Reshaping a nanobody against ribosomal protein uL30

The starting design was a 124-residue nanobody, modelled with all three CDR loops against uL30, a protein of the bacterial large ribosomal subunit. All structures and binding outcomes here came from computation, and none was measured.

Target sequence: MAKMAKTFVVTLKRSTIKCTQDQKDAVRVLGLKKIRQTVEVKDSAAARGNIMKVQHLIDVEVKG

Starting nanobody: QVQLVESGGGLVQAGGSLTLSCVASGRPFRVLAEGWFRQAPGKEREFVAAIGVLGGRTNYADSVKGRFTISRDDAKNTVYLQMNSLKPEETAVYYCAATRISRVRLREEDVDYWGQGTQVTVSS

The predicted pose of the binder on its target:
Amino acid sequence: MAKMAKTFVVTLKRSTIKCTQDQKDAVRVLGLKKIRQTVEVKDSAAARGNIMKVQHLIDVEVKG
Amino acid sequence: QVQLVESGGGLVQAGGSLTLSCVASGRPFRVLAEGWFRQAPGKEREFVAAIGVLGGRTNYADSVKGRFTISRDDAKNTVYLQMNSLKPEETAVYYCAATRISRVRLREEDVDYWGQGTQVTVSS
């Protein structure tokens, strides 16, 4: 696993309309509701799992 | 900040293989994508390959797909580029590149950190 960060800054870049339900759920759990929305997500195994499911839809950056 | 040091360049015969390495130091936790660009004499620097730190997504330039493989050893903060079936036109300086954004479709302008480059020469 990559070195632990404290917080990811996650931005939704693409629509979830054509996505599987599992991908739609991952976006929802991350707190992303609309394109260009940015959220801060604490680094955790669960957060990384959701991020990895939808990497094609988002940009991620380490805060700080 | 983040320092990138390439190694593994050299002279190889056409059809041969070579492995490049890039070690990241300083604050490597800020890097979410890594990759390689190359610049041949008289040409612009071009994208070769990239790998994401989260989940290991990869992207390759069309010209190297199937022959080059990018990989990462998280414990060593090291990215490898395995280059097989090398062609003379792949003679270039190869640059390690890193970005703070988890995007593997990299443009030169997306790169936050560059290495000094390592020369690869493929003889016919």
């Amino acid at each position: 696993m990559a070195k632990m960060a404290k917080t990811f800054v996650v931005t939704l870049k693409r629509s979830t309309i054509k996505c599987t339900q599992d991908q739609k759920d991952a976006v929802r759990v991350l707190g992303l509701k609309k394109i260009r929305q940015t959220v801060e997500v604490k680094d955790s195994a669960a957060a990384r799992g959701n991020i990895m499911k939808v990497q094609h839809l988002i940009d991620v950056e380490v805060k700080g | 900040q983040v320092q990138l040091v390439e190694s593994g360049g050299g002279l190889v015969q056409a059809g041969g293989s070579l492995t490049l390495s890039c070690v990241a130091s300083g604050r490597p936790f800020r890097v979410l994508a890594e990759g390689w660009f190359r610049q041949a004499p008289g040409k612009e620097r071009e994208f070769v390959a990239a790998i994401g730190v989260l989940g290991g997504r990869t992207n390759y330039a069309d010209s190297v797909k199937g022959r080059f493989t990018i990989s990462r050893d998280d414990a060593k903060n090291t990215v490898y580029l395995q280059m097989n079936s090398l062609k003379p036109e792949e003679t270039a300086v190869y640059y390690c590149a890193a970005t703070r954004i988890s995007r593997v479709r990299l443009r030169e302008e997306d790169v936050d950190y560059w290495g000094q480059g390592t020369q690869v020469t493929v003889s016919s």

Residues are numbered sequentially along each chain, without an antibody numbering scheme. The binder's CDR3 lay along the target's D59 to V62 strand: S102 paired backbones with V60, I101 packed against D59, and R103 formed a salt bridge with D59. In CDR1, L32 covered V60, E61 and V62, and R30 hydrogen-bonded to the backbone of G64. In CDR2, L54 rested on F8, and both L54 and R57 contacted Q55 on a target helix. Each mutant was made from, and compared with, the best design so far, called the incumbent. Substitutions always refer to the binder.

The first mutant carried F29D, L32Y, R57T and S102D, and was predicted to underperform the incumbent by a wide margin. It had no reliable pose, so its contacts were unknown. Crowding by tyrosine, or an aspartate near the target's acidic D59 and E61, may have disturbed the fit against the strand.

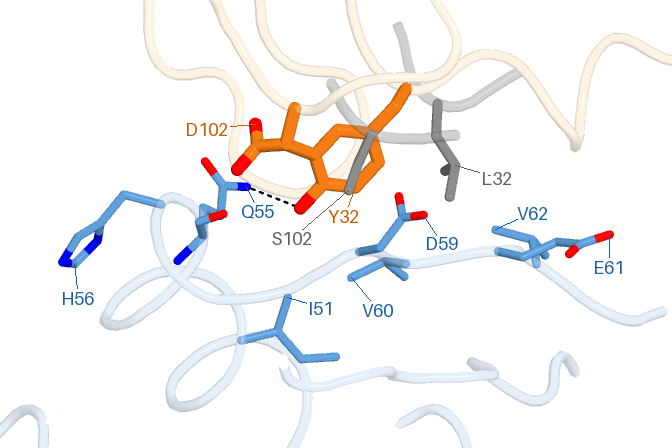
L32Y and S102D near the target's Q55 and D59 to V62, with old side chains gray, new ones orange and target residues blue. Throughout, dashed lines are the polar contacts of just the one model drawn; the description keeps to bonds found in a majority of the models.

Together, R30A, G55V, R57P and R100E weakened predicted binding. Again the model could not place the binder with confidence. The side chains that had met the target's G64 and Q55 were gone, and a negative charge had been introduced near its E61.

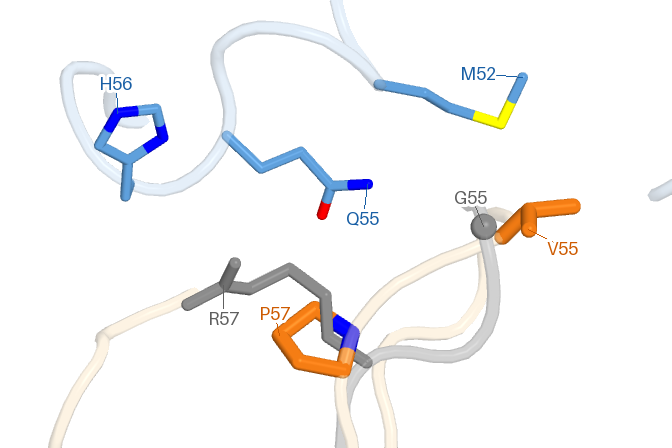
G55V and R57P, overlaid on the incumbent's pose, near the target's M52, Q55 and H56.

Under L54F alone, predicted binding was better. Leucine had packed only against the target's F8. Phenylalanine kept that contact and the backbone hydrogen bond to Q55, and also packed against R48, I51, Q55 and V60. The larger ring apparently filled a mostly hydrophobic patch between helix and strand. This mutant became the incumbent.

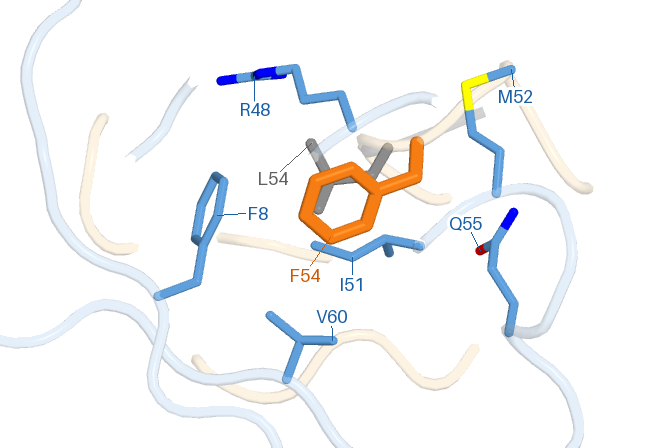
L54F among the target's F8, R48, I51, M52, Q55 and V60.

Against the incumbent, R100S likely lost on binding. In the incumbent, this CDR3 arginine formed a salt bridge with the target's E61, whereas the short, neutral serine only grazed the strand. The binder's R30 regained a hydrogen bond to G64, but that apparently did not make up for the lost charge pair.

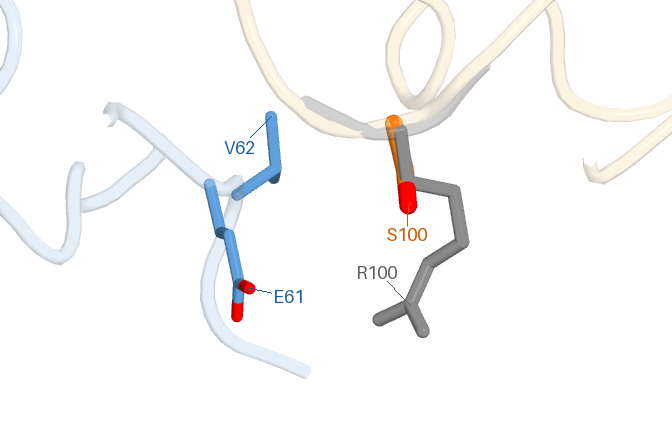
R100S beside the target's E61 and V62.

Binding under F29T, R30L, G55P and R100F was predicted to be severely impaired, and no dependable pose emerged. Three of the replaced residues had made only marginal contact. The fourth, R100, had supplied the salt bridge to the target's E61, which phenylalanine cannot form, though proline may also have distorted CDR2.

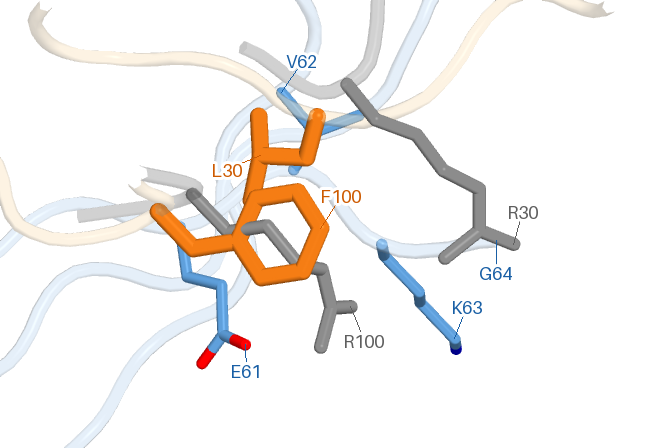
R100F and R30L, overlaid on the incumbent's pose, near the target's E61 to G64.

The next mutant combined R27F, R30I, L32A and I101L, and was computed to fall far short of the incumbent. Its placement was uncertain. Alanine would cover much less of the target's V60 to V62 than L32 had, a plausible cause that could not be separated from the other substitutions.

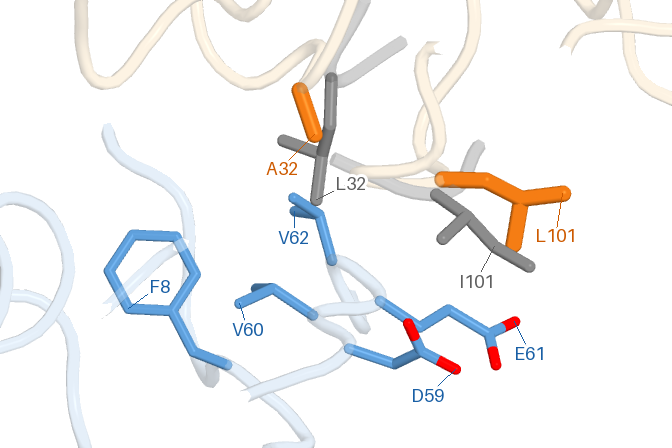
L32A and I101L near the target's F8 and D59 to V62.

R30N, L32F, R57T and R100H sharply weakened predicted binding and left no trustworthy pose. Here position 32 became bulkier, while the arginines that had met the target's Q55 and E61 were both replaced. Histidine, shorter and mostly uncharged, would be a poor stand-in at that salt bridge.

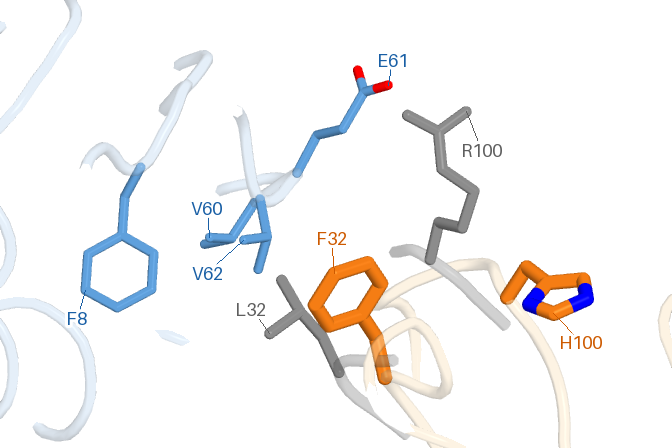
L32F and R100H near the target's F8, V60, E61 and V62.

Under R30S, G52N, F54L and G55T, predicted binding was much worse, with the pose unresolved. Restoring leucine at 54 presumably gave up the ring's broad packing, and replacing two glycines may have strained CDR2.

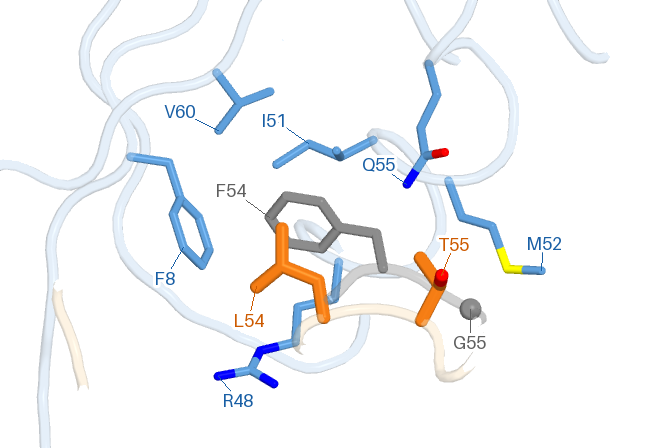
F54L and G55T near the target's F8, R48, I51, M52, Q55 and V60.

Against the incumbent, R30I, F54A, R57A and I101L likely lost heavily on binding. No convincing complex was obtained. The two alanines removed the main side chains with which CDR2 had met the target's helix, which probably mattered more than exchanging isoleucine for leucine.

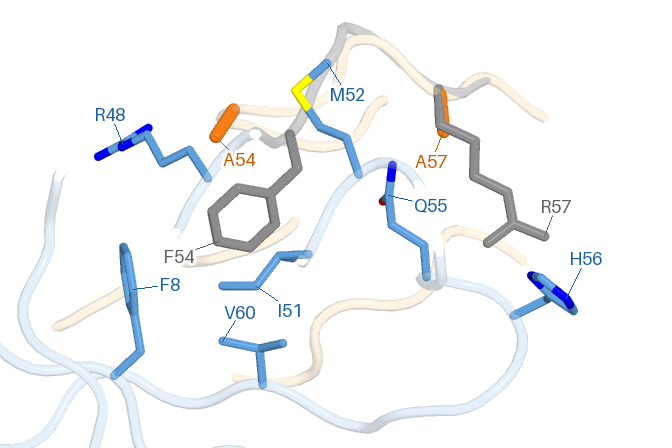
F54A and R57A, overlaid on the incumbent's pose, near the target's F8, I51, M52 and Q55.

Predicted binding under I101R was roughly preserved. Isoleucine had packed against the target's D59, and arginine packed against E61 instead, while the binder's R103 lost its salt bridge to D59. The added positive charge brought no net benefit, and the incumbent stayed.

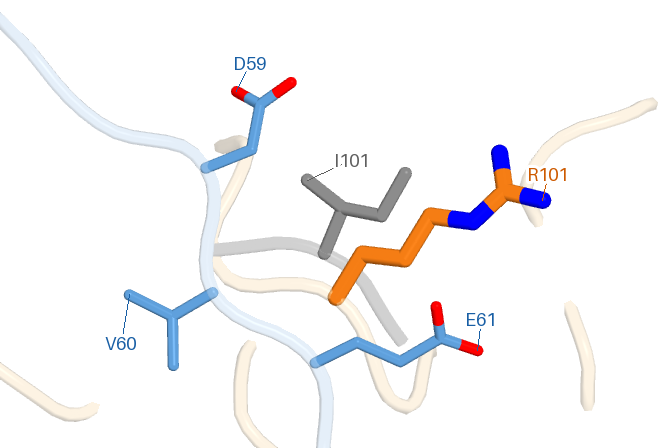
I101R beside the target's D59, V60 and E61.

A mutant with R30L, G52L, I101R and S102L was predicted to outperform the incumbent greatly, and replaced it. Each new leucine found a nonpolar partner on the target. L30 packed against V62, which arginine had only brushed, and L52 reached M52, where glycine had made no steady contact. L102 kept the backbone pairing with V60, gave up serine's extra hydrogen bond, and packed against both V60 and Q55, adding a backbone hydrogen bond to the latter. R101 made little contact.

Elsewhere, the binder's L32 gained F8, R100 packed against V62, and F54 traded Q55 and V60 for M52. Since I101R alone had been neutral, the added hydrophobic packing was the likeliest explanation, although no single leucine could be credited.

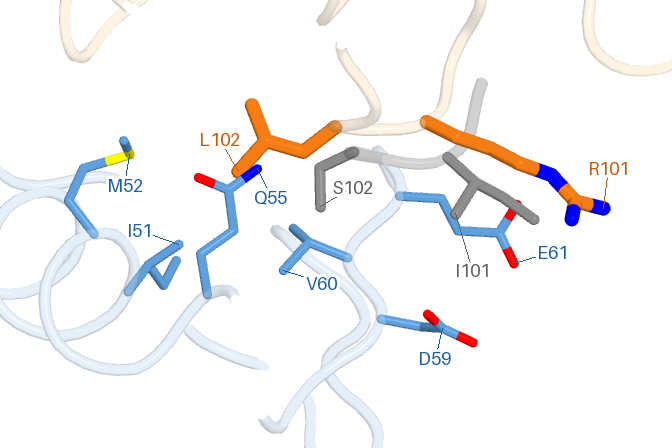
S102L and I101R near the target's I51, M52, Q55 and D59 to E61.

F29L, F54E, R100Y and L102N greatly weakened predicted binding, and no reliable pose was found. In the incumbent, R100 paired backbones with the target's V62 and hydrogen-bonded to G64. Besides replacing that residue, the mutant put charged or polar groups where F54 and L102 had packed, and burying such groups is usually costly.

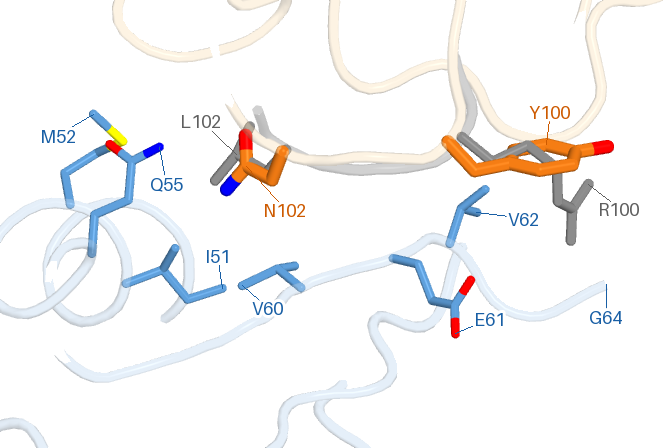
R100Y and L102N, overlaid on the incumbent's pose, near the target's Q55, V60 to V62 and G64.

Under L52Y, F54G, G55N and R103S, predicted binding was far worse. The binder could not be placed with confidence. Glycine removed the ring from the patch around the target's F8, and serine could not reproduce the salt bridge to D59, so two separate anchors were probably lost.

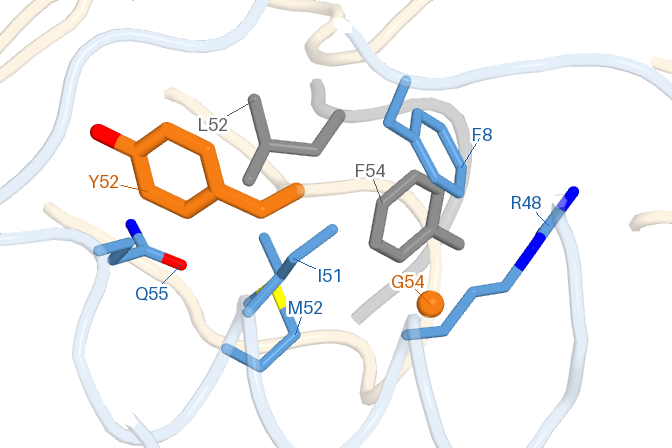
F54G and L52Y near the target's F8, R48, I51, M52 and Q55.

Against the incumbent, F29L, L30P, L32I and R103H likely lost badly on binding. The pose shifted. Position 29 lost its backbone hydrogen bond to the target's K6, P30 still touched V62, and I32 no longer reached E61. H103 hydrogen-bonded to and packed against D59 in place of the salt bridge. The binder's V104 gained a hydrogen bond to Q55, but L102 lost its own, and both L102 and R100 lost packing on the strand. Even conservative-looking substitutions seemed able to unseat CDR3 when combined.

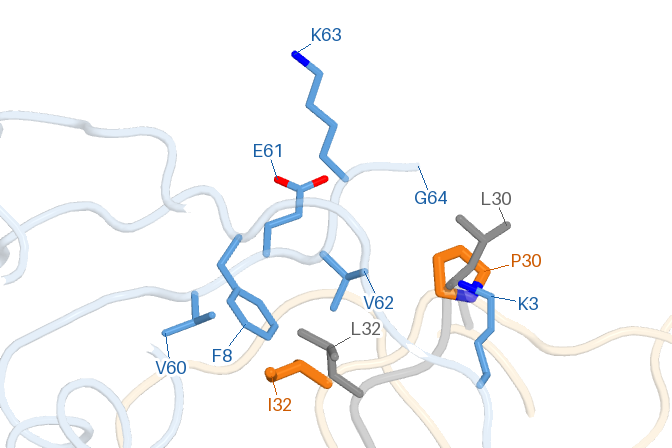
L32I and L30P near the target's F8 and V60 to G64.

Binding under P28T, F29S, V31I and E34S, all in CDR1, was predicted to improve, and this mutant became the incumbent. S29 kept the hydrogen bond to the target's K6, which used the binder's backbone and so did not require phenylalanine. The other three positions made no steady contact before or after, and L102 lost its packing on Q55. The contacts did not explain the gain.

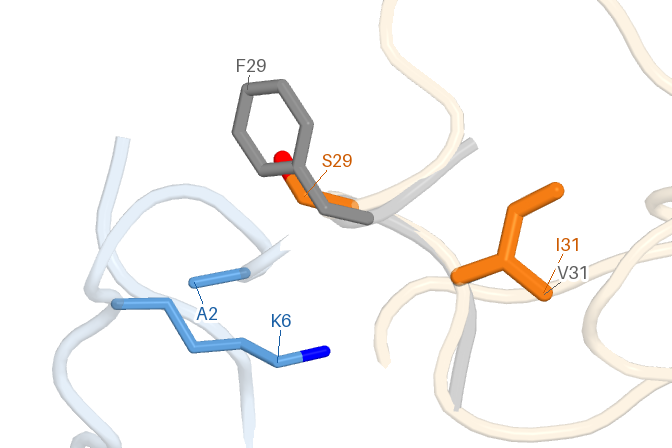
F29S and V31I near the target's A2 and K6.

With E108L, the binder was predicted to perform about like the incumbent. Neither glutamate nor leucine at this CDR3 position made steady contact with the target, so the new hydrophobic side chain had no evident partner. It was not carried forward.

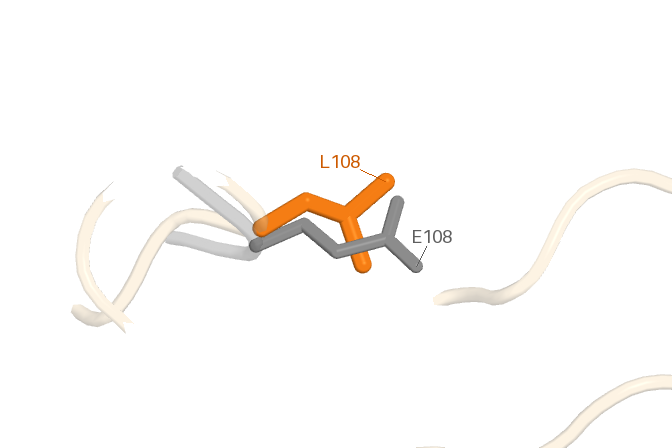
E108L, with no target residue close enough to be drawn.

S29D, R57E, R101W and L102M weakened predicted binding. D29 kept the backbone bond to the target's K6. E57 still hydrogen-bonded to Q55, but lost arginine's packing and hydrogen bond with M52. W101 spread over D59 to E61, replacing a salt bridge that R101 made with E61 in the incumbent. M102 kept the pairing with V60 and packed on I51 and Q55, but lost the hydrogen bond to Q55. The binder's L30 gained K63, while F54 lost I51 and R100 lost G64. The extra packing apparently did not repay these losses.

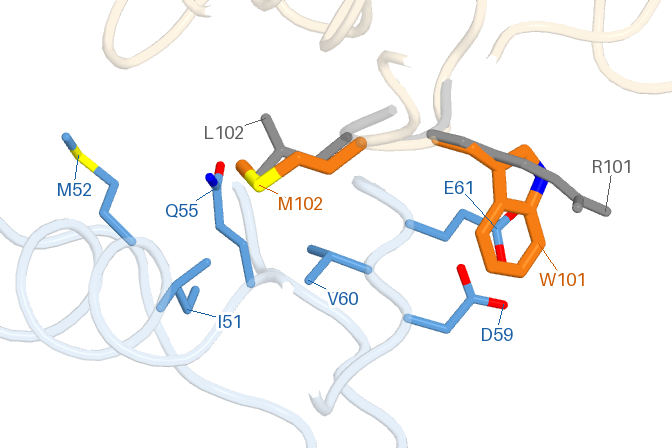
L102M and R101W near the target's I51, M52, Q55 and D59 to E61.

Under S34P, L52T, F54L and E108L, predicted binding was much worse. Positions 34 and 108 remained out of steady contact. T52 no longer reached the target's M52, and L54 kept F8 and R48 but lost I51 and M52. The binder's R57 also let go of M52 and L30 of V62, although L102 regained packing on Q55. The smaller side chains seemed to loosen CDR2's hold on the helix.

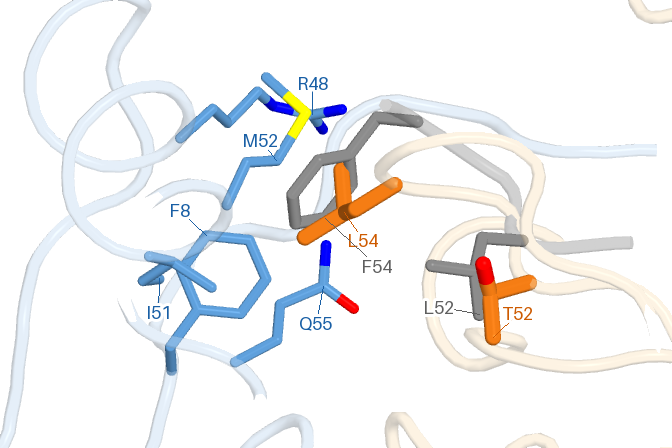
F54L and L52T near the target's F8, R48, I51, M52 and Q55.

The best design overall carried P28T, F29S, R30L, V31I, E34S, G52L, L54F, I101R and S102L. It was predicted to bind far better than the start, with a confidently modelled interface.

Final nanobody: QVQLVESGGGLVQAGGSLTLSCVASGRTSLILASGWFRQAPGKEREFVAAILVFGGRTNYADSVKGRFTISRDDAKNTVYLQMNSLKPEETAVYYCAATRRLRVRLREEDVDYWGQGTQVTVSS

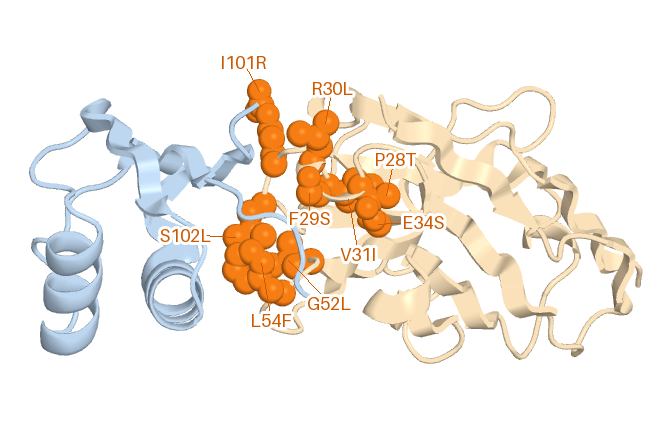
The final complex, with the target pale blue, the binder pale orange and side chains that differ from the start as orange spheres.

For this target, the predictions favored a hydrophobic core with positive charge at its edge. The core had an aromatic ring at binder position 54, against the target's F8, R48, I51 and M52, and leucines at 30, 32, 52 and 102, covering V62, F8, M52 and V60. Backbone hydrogen bonds from 100 and 102 held the target's strand, and another from 29 reached K6. Arginines at 101 and 103 met E61 and D59, while arginine at 57 held M52 and Q55.

Single substitutions supported phenylalanine over leucine at 54 and arginine over serine at 100; the other preferences were inferred from combined changes. The predictions argued against shrinking or charging position 54, replacing L32, removing the arginines at 57, 100 or 103, and bringing acidic side chains toward the target's acidic strand. Added hydrophobicity appeared useful where it had a target surface to cover.